Editing a minibinder against a DUF1642 domain-containing protein

Target, a DUF1642 domain-containing protein: MSEAKLYAVKNDEGKYWNFADRDGFFESDFASCSATDDERYTKNVVRDHGGHVVTLIEEPEKVVLTKEQAQIVEDAHDNKFPADYITGNSDHEKLLMEAFVNGYTVEKEKKYNVKVPYAEGWHFQKYSPESKRGLHNNWRPFPAKDVDSNMSKNLFLFTEAEIEHYGLQDCEKEEVADDDIR

Starting binder, 65 residues: MVSFEELIEIFKEEGFDVDEYEDELEEAYEELQERGYKDPKEQLIALASYLPTPGFYEFLKEYFQ

The predicted pose of the binder on its target:
Amino acid sequence: MSEAKLYAVKNDEGKYWNFADRDGFFESDFASCSATDDERYTKNVVRDHGGHVVTLIEEPEKVVLTKEQAQIVEDAHDNKFPADYITGNSDHEKLLMEAFVNGYTVEKEKKYNVKVPYAEGWHFQKYSPESKRGLHNNWRPFPAKDVDSNMSKNLFLFTEAEIEHYGLQDCEKEEVADDDIR
Amino acid sequence: MVSFEELIEIFKEEGFDVDEYEDELEEAYEELQERGYKDPKEQLIALASYLPTPGFYEFLKEYFQ
């Protein structure tokens, strides 16, 4: 699929032409339509109203890595020979080199509420004495009653890695929708 | 309401080695009091989570049957 180019017209004051109203240059926050795919139209705006054409590109989409691949990239940053490290530790060297240079995002990990076994109406929360909200590295699972709990809050959300680390693999779990994590 | 010492004795009678975890268990017991978890069953649920995993599940199964 070819990428469609978008264009804007920007004046010397840093304001953008409003293509919807054709009424002038505005701060980017106020322009209701400051971009168009019609390059000839932008040239006509410059001819008639001044300014200059700005070609807009999409910000490059960052590659998505697994947690393990991300660790390899981070370890490579600490290595004298990052390319050798990446090729020596992965079958996906082109992907990881792209990630090394341009950054990456990590696969969105599934999040779960974890039920306390044999204790209906209870779920585990993250808890530490220093932060009763479980925000420190030294937290541990702590049983909490459902009536006192907000299951969409971060302290009730566990990844599969966390479940394995704390020995909760045998507990029933319920996946939580992505919109509760943002 | 059951005292912390009584809860510890229950775990010892069930064969758990709680001496290694006593400080953590006592801190958790204080948290139970703050939350108002005064029913002995609720207290046992919360404190049993501090014990080794195999014993934890067997303990809970017995108390919820």

The site combined aromatic and proline surfaces (target Pro117, Tyr118, Trp122, Phe124, Phe142 and Pro143) with basic side chains (Lys132, Arg140 and Lys145). The binder laid helix 2 by Lys132 and Phe142, the following loop and helix 3 by Trp122 and Lys145, and helix 4 by Pro117 and Tyr118. Below, residues numbered above 100 are the target's, and the rest are the binder's. All structures and binding outcomes are computational estimates, and none has been measured.

The starting binder was the first template, and E27K+R35N lowered its predicted affinity. On helix 2, Glu27 had rested on target Pro129, while Arg35 had hydrogen bonded to Gln125 and lain against Phe142. Asparagine may be too short for both jobs, but the design could not be placed reliably on the target.

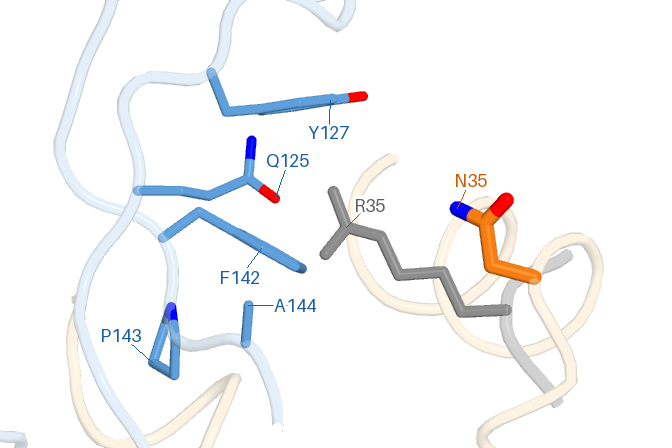
R35N overlaid on the template's pose near target Gln125 and Phe142, with the old side chain gray, the new one orange and target residues blue. Each close-up shows one of several predicted models, with close polar atoms joined by dashes; some don't hold up in repeat predictions, and the text doesn't count them.

E34I+Y37S+K61G was predicted to bind far worse. It removed the side chains behind the Glu34 salt bridge to target Lys132, the Lys61 contact with Tyr118, and the loop residue Tyr37's packing on Trp122 and Lys145 and hydrogen bonds to Asp148 and the Lys145 backbone. No dependable pose emerged, and any of these losses could have mattered.

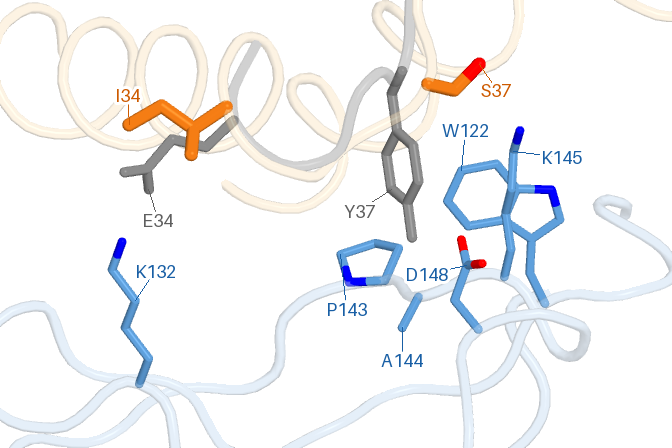
Y37S and E34I overlaid on the template's pose, with target Trp122, Lys132, Lys145 and Asp148.

With E27H+Y37F+Y57K, predicted affinity fell steeply. Phenylalanine kept the ring at 37 but lacked its hydroxyl, and lysine put a charge where Tyr57, on helix 4, had covered target Pro117 and Cys171. Both are plausible costs, though the binding mode was uncertain.

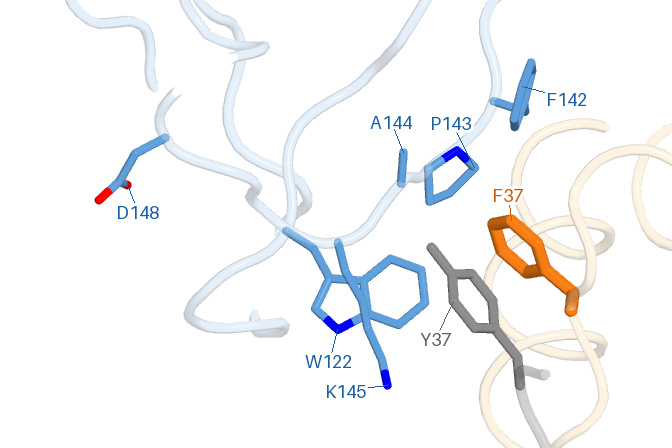
Y37F beside target Trp122, Lys145 and Asp148.

A46V+Y50M+Y57F raised predicted affinity and became the template. On helix 3, Ala46 had only grazed target Phe142 and Pro143, whereas the larger valine packed against Trp122. Met50 gave up most of the tyrosine's contact with Arg140 and Phe142, and Phe57 stayed on Pro117 and Cys171. Elsewhere, the salt bridges to Lys132 disappeared, Glu31 paired with Arg133, and the Leu51 backbone bonded to Arg140. Better nonpolar filling at 46 is an attractive explanation, but that edit was never tested alone.

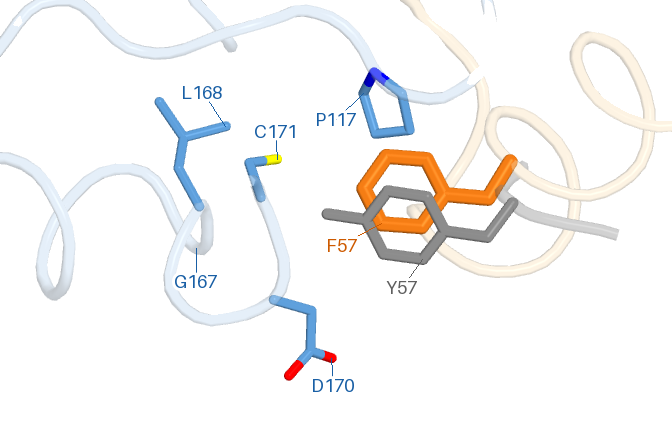
Y57F with target Pro117, Leu168 and Cys171.

Predicted affinity was lower for M50D+F64P than for this new template. Asp50 gained a salt bridge to target Arg133 and a hydrogen bond to Asn137, but Pro64 lost the phenylalanine's packing on Tyr118, and Leu60 left Pro117. Proline may have unsettled the end of helix 4, outweighing the polar gains.

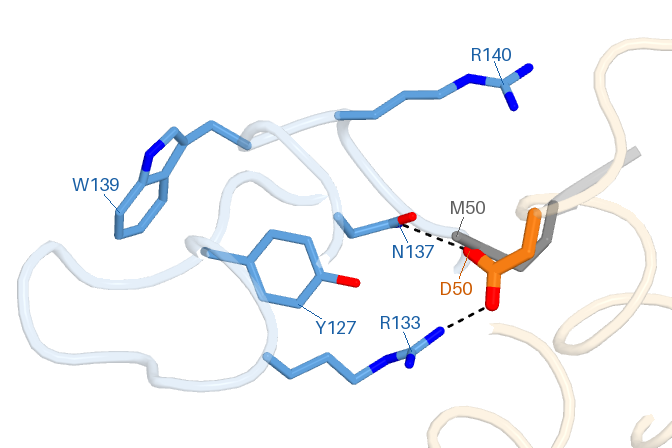
M50D with target Arg133, Asn137 and Arg140.

T53K+F57Y was predicted to be tolerated, with no gain to carry forward. Lys53, on helix 4, bonded to the backbone of target Gly167 but sat near the like charge of Arg140, effects that may have cancelled. Tyr57 kept the same partners as phenylalanine, suggesting that either ring fits.

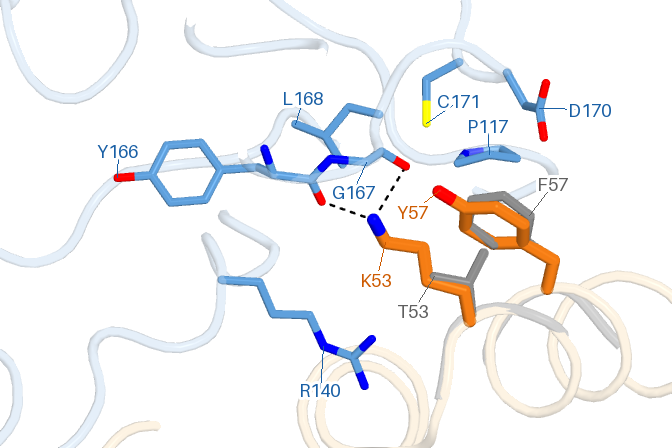
F57Y and T53K near target Pro117, Arg140, Gly167 and Cys171.

L60F+K61L was predicted to be severely damaging. Both original helix 4 residues had leaned on target Tyr118, with Leu60 also reaching Pro117. A bulky ring at 60 might crowd this patch, but there was no trustworthy pose in which to check.

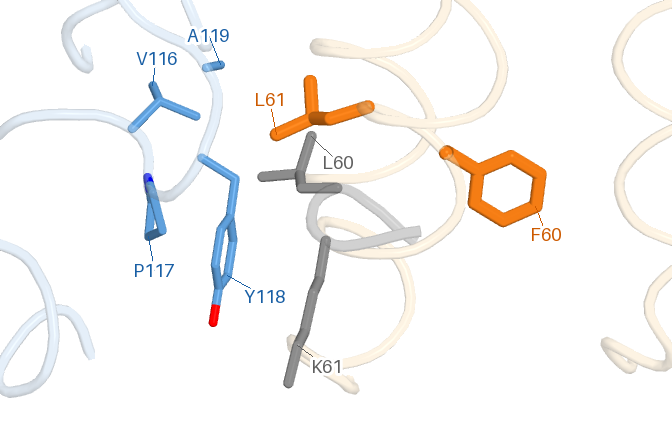
K61L and L60F overlaid on the template's pose at target Pro117 and Tyr118.

For I45P+L51Y, predicted affinity fell. Ile45 had packed on target Trp122 and Pro143; in a shifted pose, Pro45 met Tyr118 instead. The backbone hydrogen bonds to Arg140 from Ser49 and loop position 51 were both lost. Proline probably distorted helix 3, and new contacts with Phe124 and Leu168 apparently did not compensate.

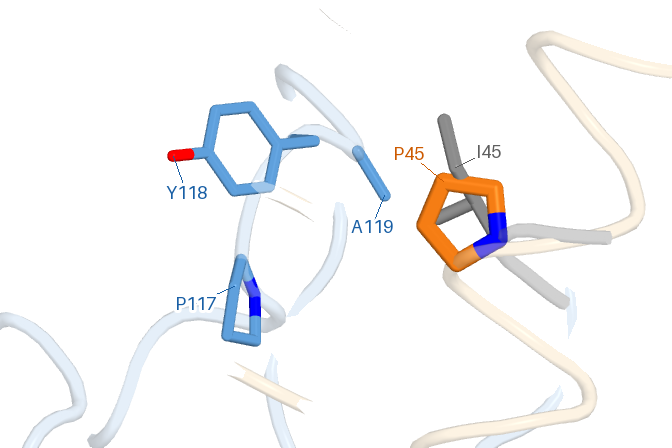
I45P near target Pro117, Tyr118 and Ala119, with the old binder overlaid on the new pose.

L60N+K61N left predicted affinity about level, and the template stood. Both asparagines still lay against target Tyr118, and Asn60 added a hydrogen bond to the Pro117 backbone. This patch seems to accept modest polar side chains.

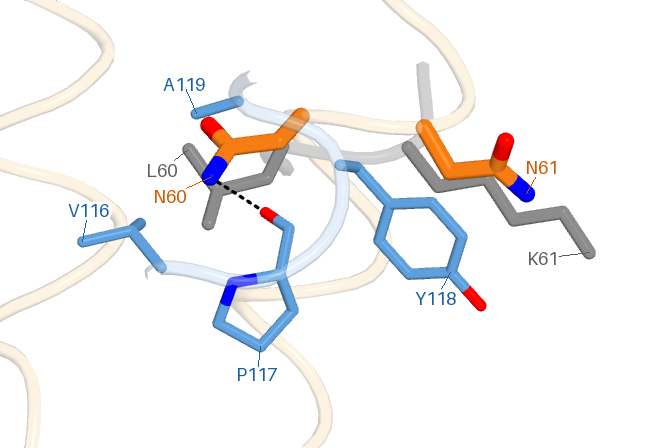
L60N and N61, the product of K61N, beside target Pro117 and Tyr118.

E27M+E42W+L51F brought a large drop in predicted affinity. Glu42, on helix 3, had packed against target Trp122 and Lys145 and formed a salt bridge with that lysine. Tryptophan adds bulk and cannot pair with the charge, a likely cost, although the design had two other edits and no reliable placement.

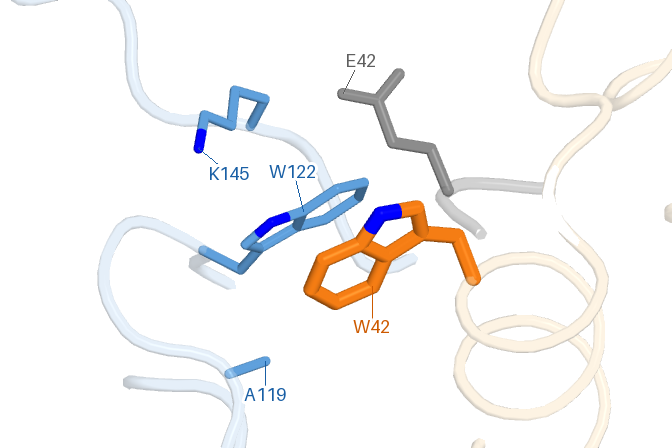
E42W with target Ala119, Trp122 and Lys145.

The E42F+Q65M design was predicted to bind much worse, and its pose too was unresolved. The terminal Gln65 had only brushed target Tyr118, so suspicion again falls on replacing the acid opposite Lys145 with a ring.

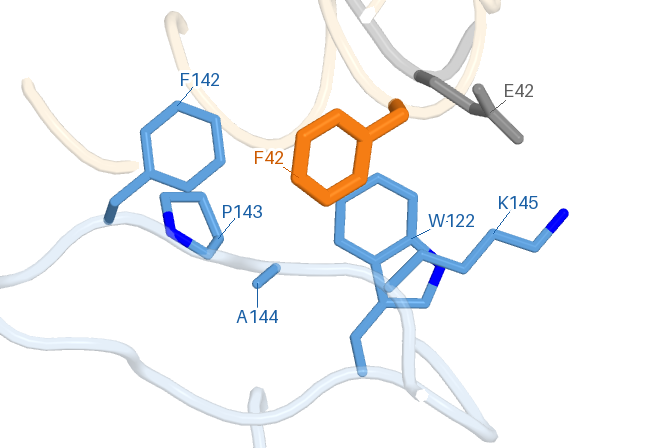
E42F overlaid on the template's pose, near target Trp122 and Lys145.

E30R+F56Y lowered predicted affinity. Position 30, on helix 2, had no lasting target contact before or after. On helix 4, Tyr56 lost the phenylalanine's packing against target Phe124, while Ile45 came off Pro143 and Leu60 off Pro117. The added hydroxyl may be poorly accommodated at this nonpolar contact.

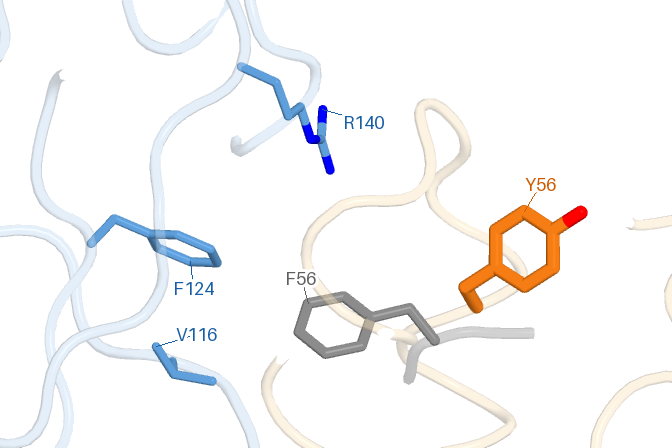
F56Y with target Val116, Phe124 and Arg140.

Predicted affinity was essentially unchanged by E31S+Y37W+F64L, which was not kept. Ser31 replaced the salt bridge to target Arg133 with hydrogen bonds to it and Glu130, and Arg35 also paired with Glu130. Trp37 packed on Trp122 and Lys145, which Tyr37 hardly reached in this template, and Leu64 covered Tyr118 and Ala119. These look like exchanges of roughly equal worth overall.

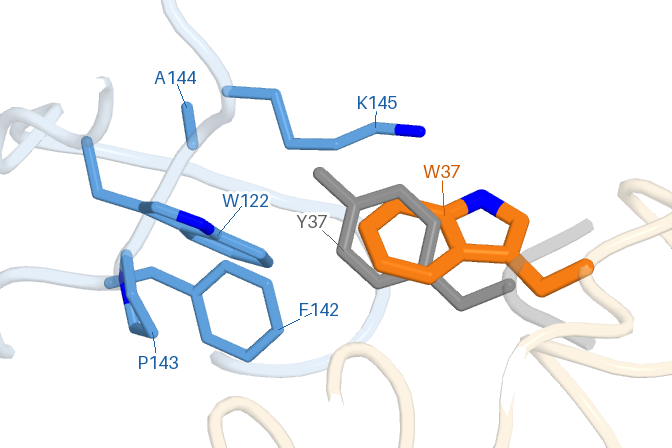
Y37W beside target Trp122 and Lys145.

With L32A+P54K, predicted affinity rose sharply, and this design became the template. Neither position held a steady target contact before or after, so direct contacts do not explain the gain. Elsewhere, Glu31 and Glu34 regained their salt bridges to target Lys132, Glu31 hydrogen bonded to Tyr127, and the Leu51 backbone let go of Arg140. A smaller residue at 32 may have let helix 2 settle differently, or removing proline may have adjusted helix 4; the two effects cannot be separated.

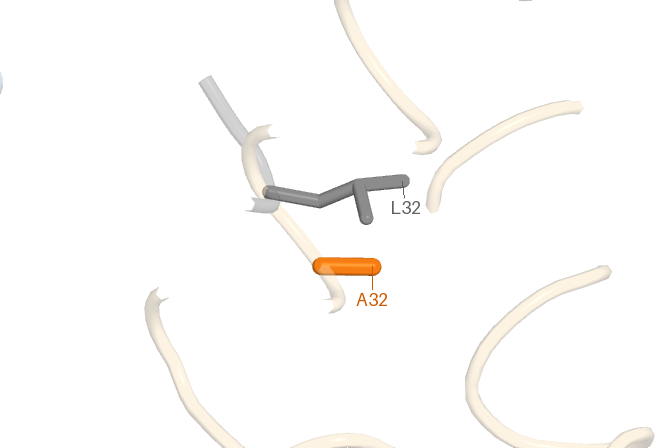
L32A in the binder, with no target residue near enough to be drawn.

E27Q+F57V+F64W gave a much lower predicted affinity. Phe57 had packed on target Pro117, Phe124 and Cys171, whereas valine merely skimmed Pro117 and Tyr118. Position 27 lost only a glancing contact, and Trp64 actually gained packing on Tyr118, making the missing ring at 57 the likeliest cause.

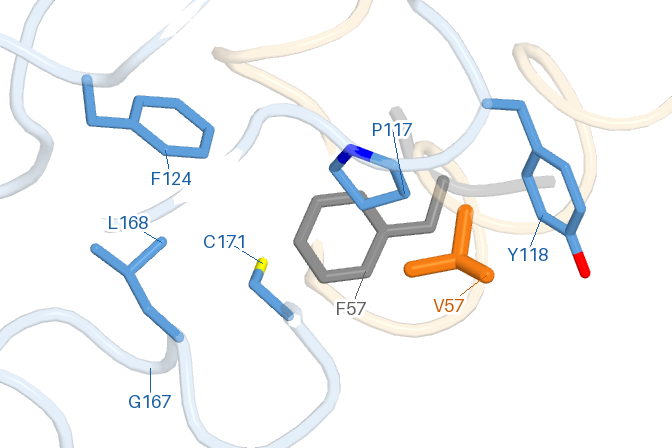
F57V with target Pro117, Tyr118, Phe124 and Cys171.

L51E+T53W was predicted to be highly damaging. Leu51 had lightly touched target Arg140, and Thr53 Tyr166 and Gly167, but neither replacement kept a contact. Despite some gains, including a Glu27 salt bridge to Arg140, Ile45 left Pro143, Phe56 left Phe124, and Ser49 lost its backbone bond to Arg140. The harm therefore seems mostly indirect.

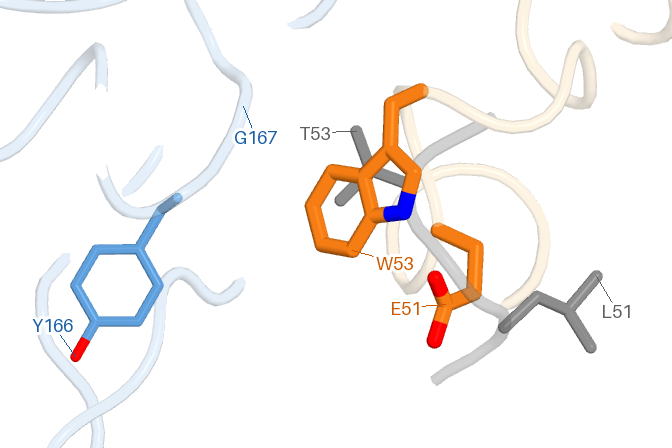
T53W and L51E with target Tyr166 and Gly167.

After Y37F+K61D, predicted affinity was far below the template's. Phe37 still packed on target Trp122 and Lys145 but lost the hydrogen bond to the Lys145 backbone. Asp61 kept contact with Tyr118 and hydrogen bonded to it, and Leu51 and Thr53 bonded to Arg140, yet Glu31 lost both Tyr127 and Lys132. The missing hydroxyl and the weakened helix 2 contacts may explain the fall, though a cost from Asp61 cannot be excluded.

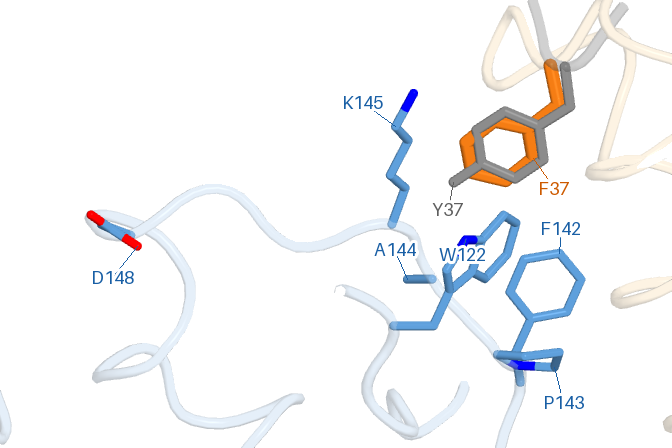
Y37F near target Trp122, Pro143 and Lys145.

The best design carried L32A+A46V+Y50M+P54K+Y57F and was predicted to bind far better than the start, with a confidently modelled interface.

Final binder: MVSFEELIEIFKEEGFDVDEYEDELEEAYEEAQERGYKDPKEQLIVLASMLPTKGFFEFLKEYFQ

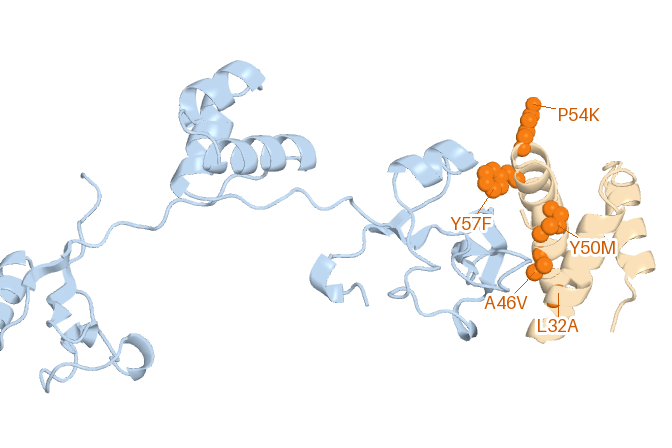
The whole final complex, with the target pale blue, the binder pale orange and side chains that differ from the start as orange spheres.

For this target, the predictions favor a nonpolar center flanked by matched polar groups, although every lesson comes from combined edits. On helix 3, aliphatic side chains at binder positions 45, 46 and 50 cover target Trp122, Phe142 and Pro143, while the Ser49 backbone holds Arg140. On helix 4, the favored choices are phenylalanine at 56 against Phe124 and an aromatic ring at 57 against Pro117 and Cys171. Around these belong acids at 31 and 34 for Lys132, an acid at 42 for Lys145, arginine at 35 for Gln125 and Phe142, and a ring capable of hydrogen bonding at 37. Positions 60, 61 and 64, near Tyr118, allow some variation, and positions outside the interface, such as 32 and 54, deserve attention. The predictions argue against proline at 45 or 64, aromatic bulk at 42, 51, 53 or 60, a hydroxyl on the ring at 56, and a small or charged residue at 57.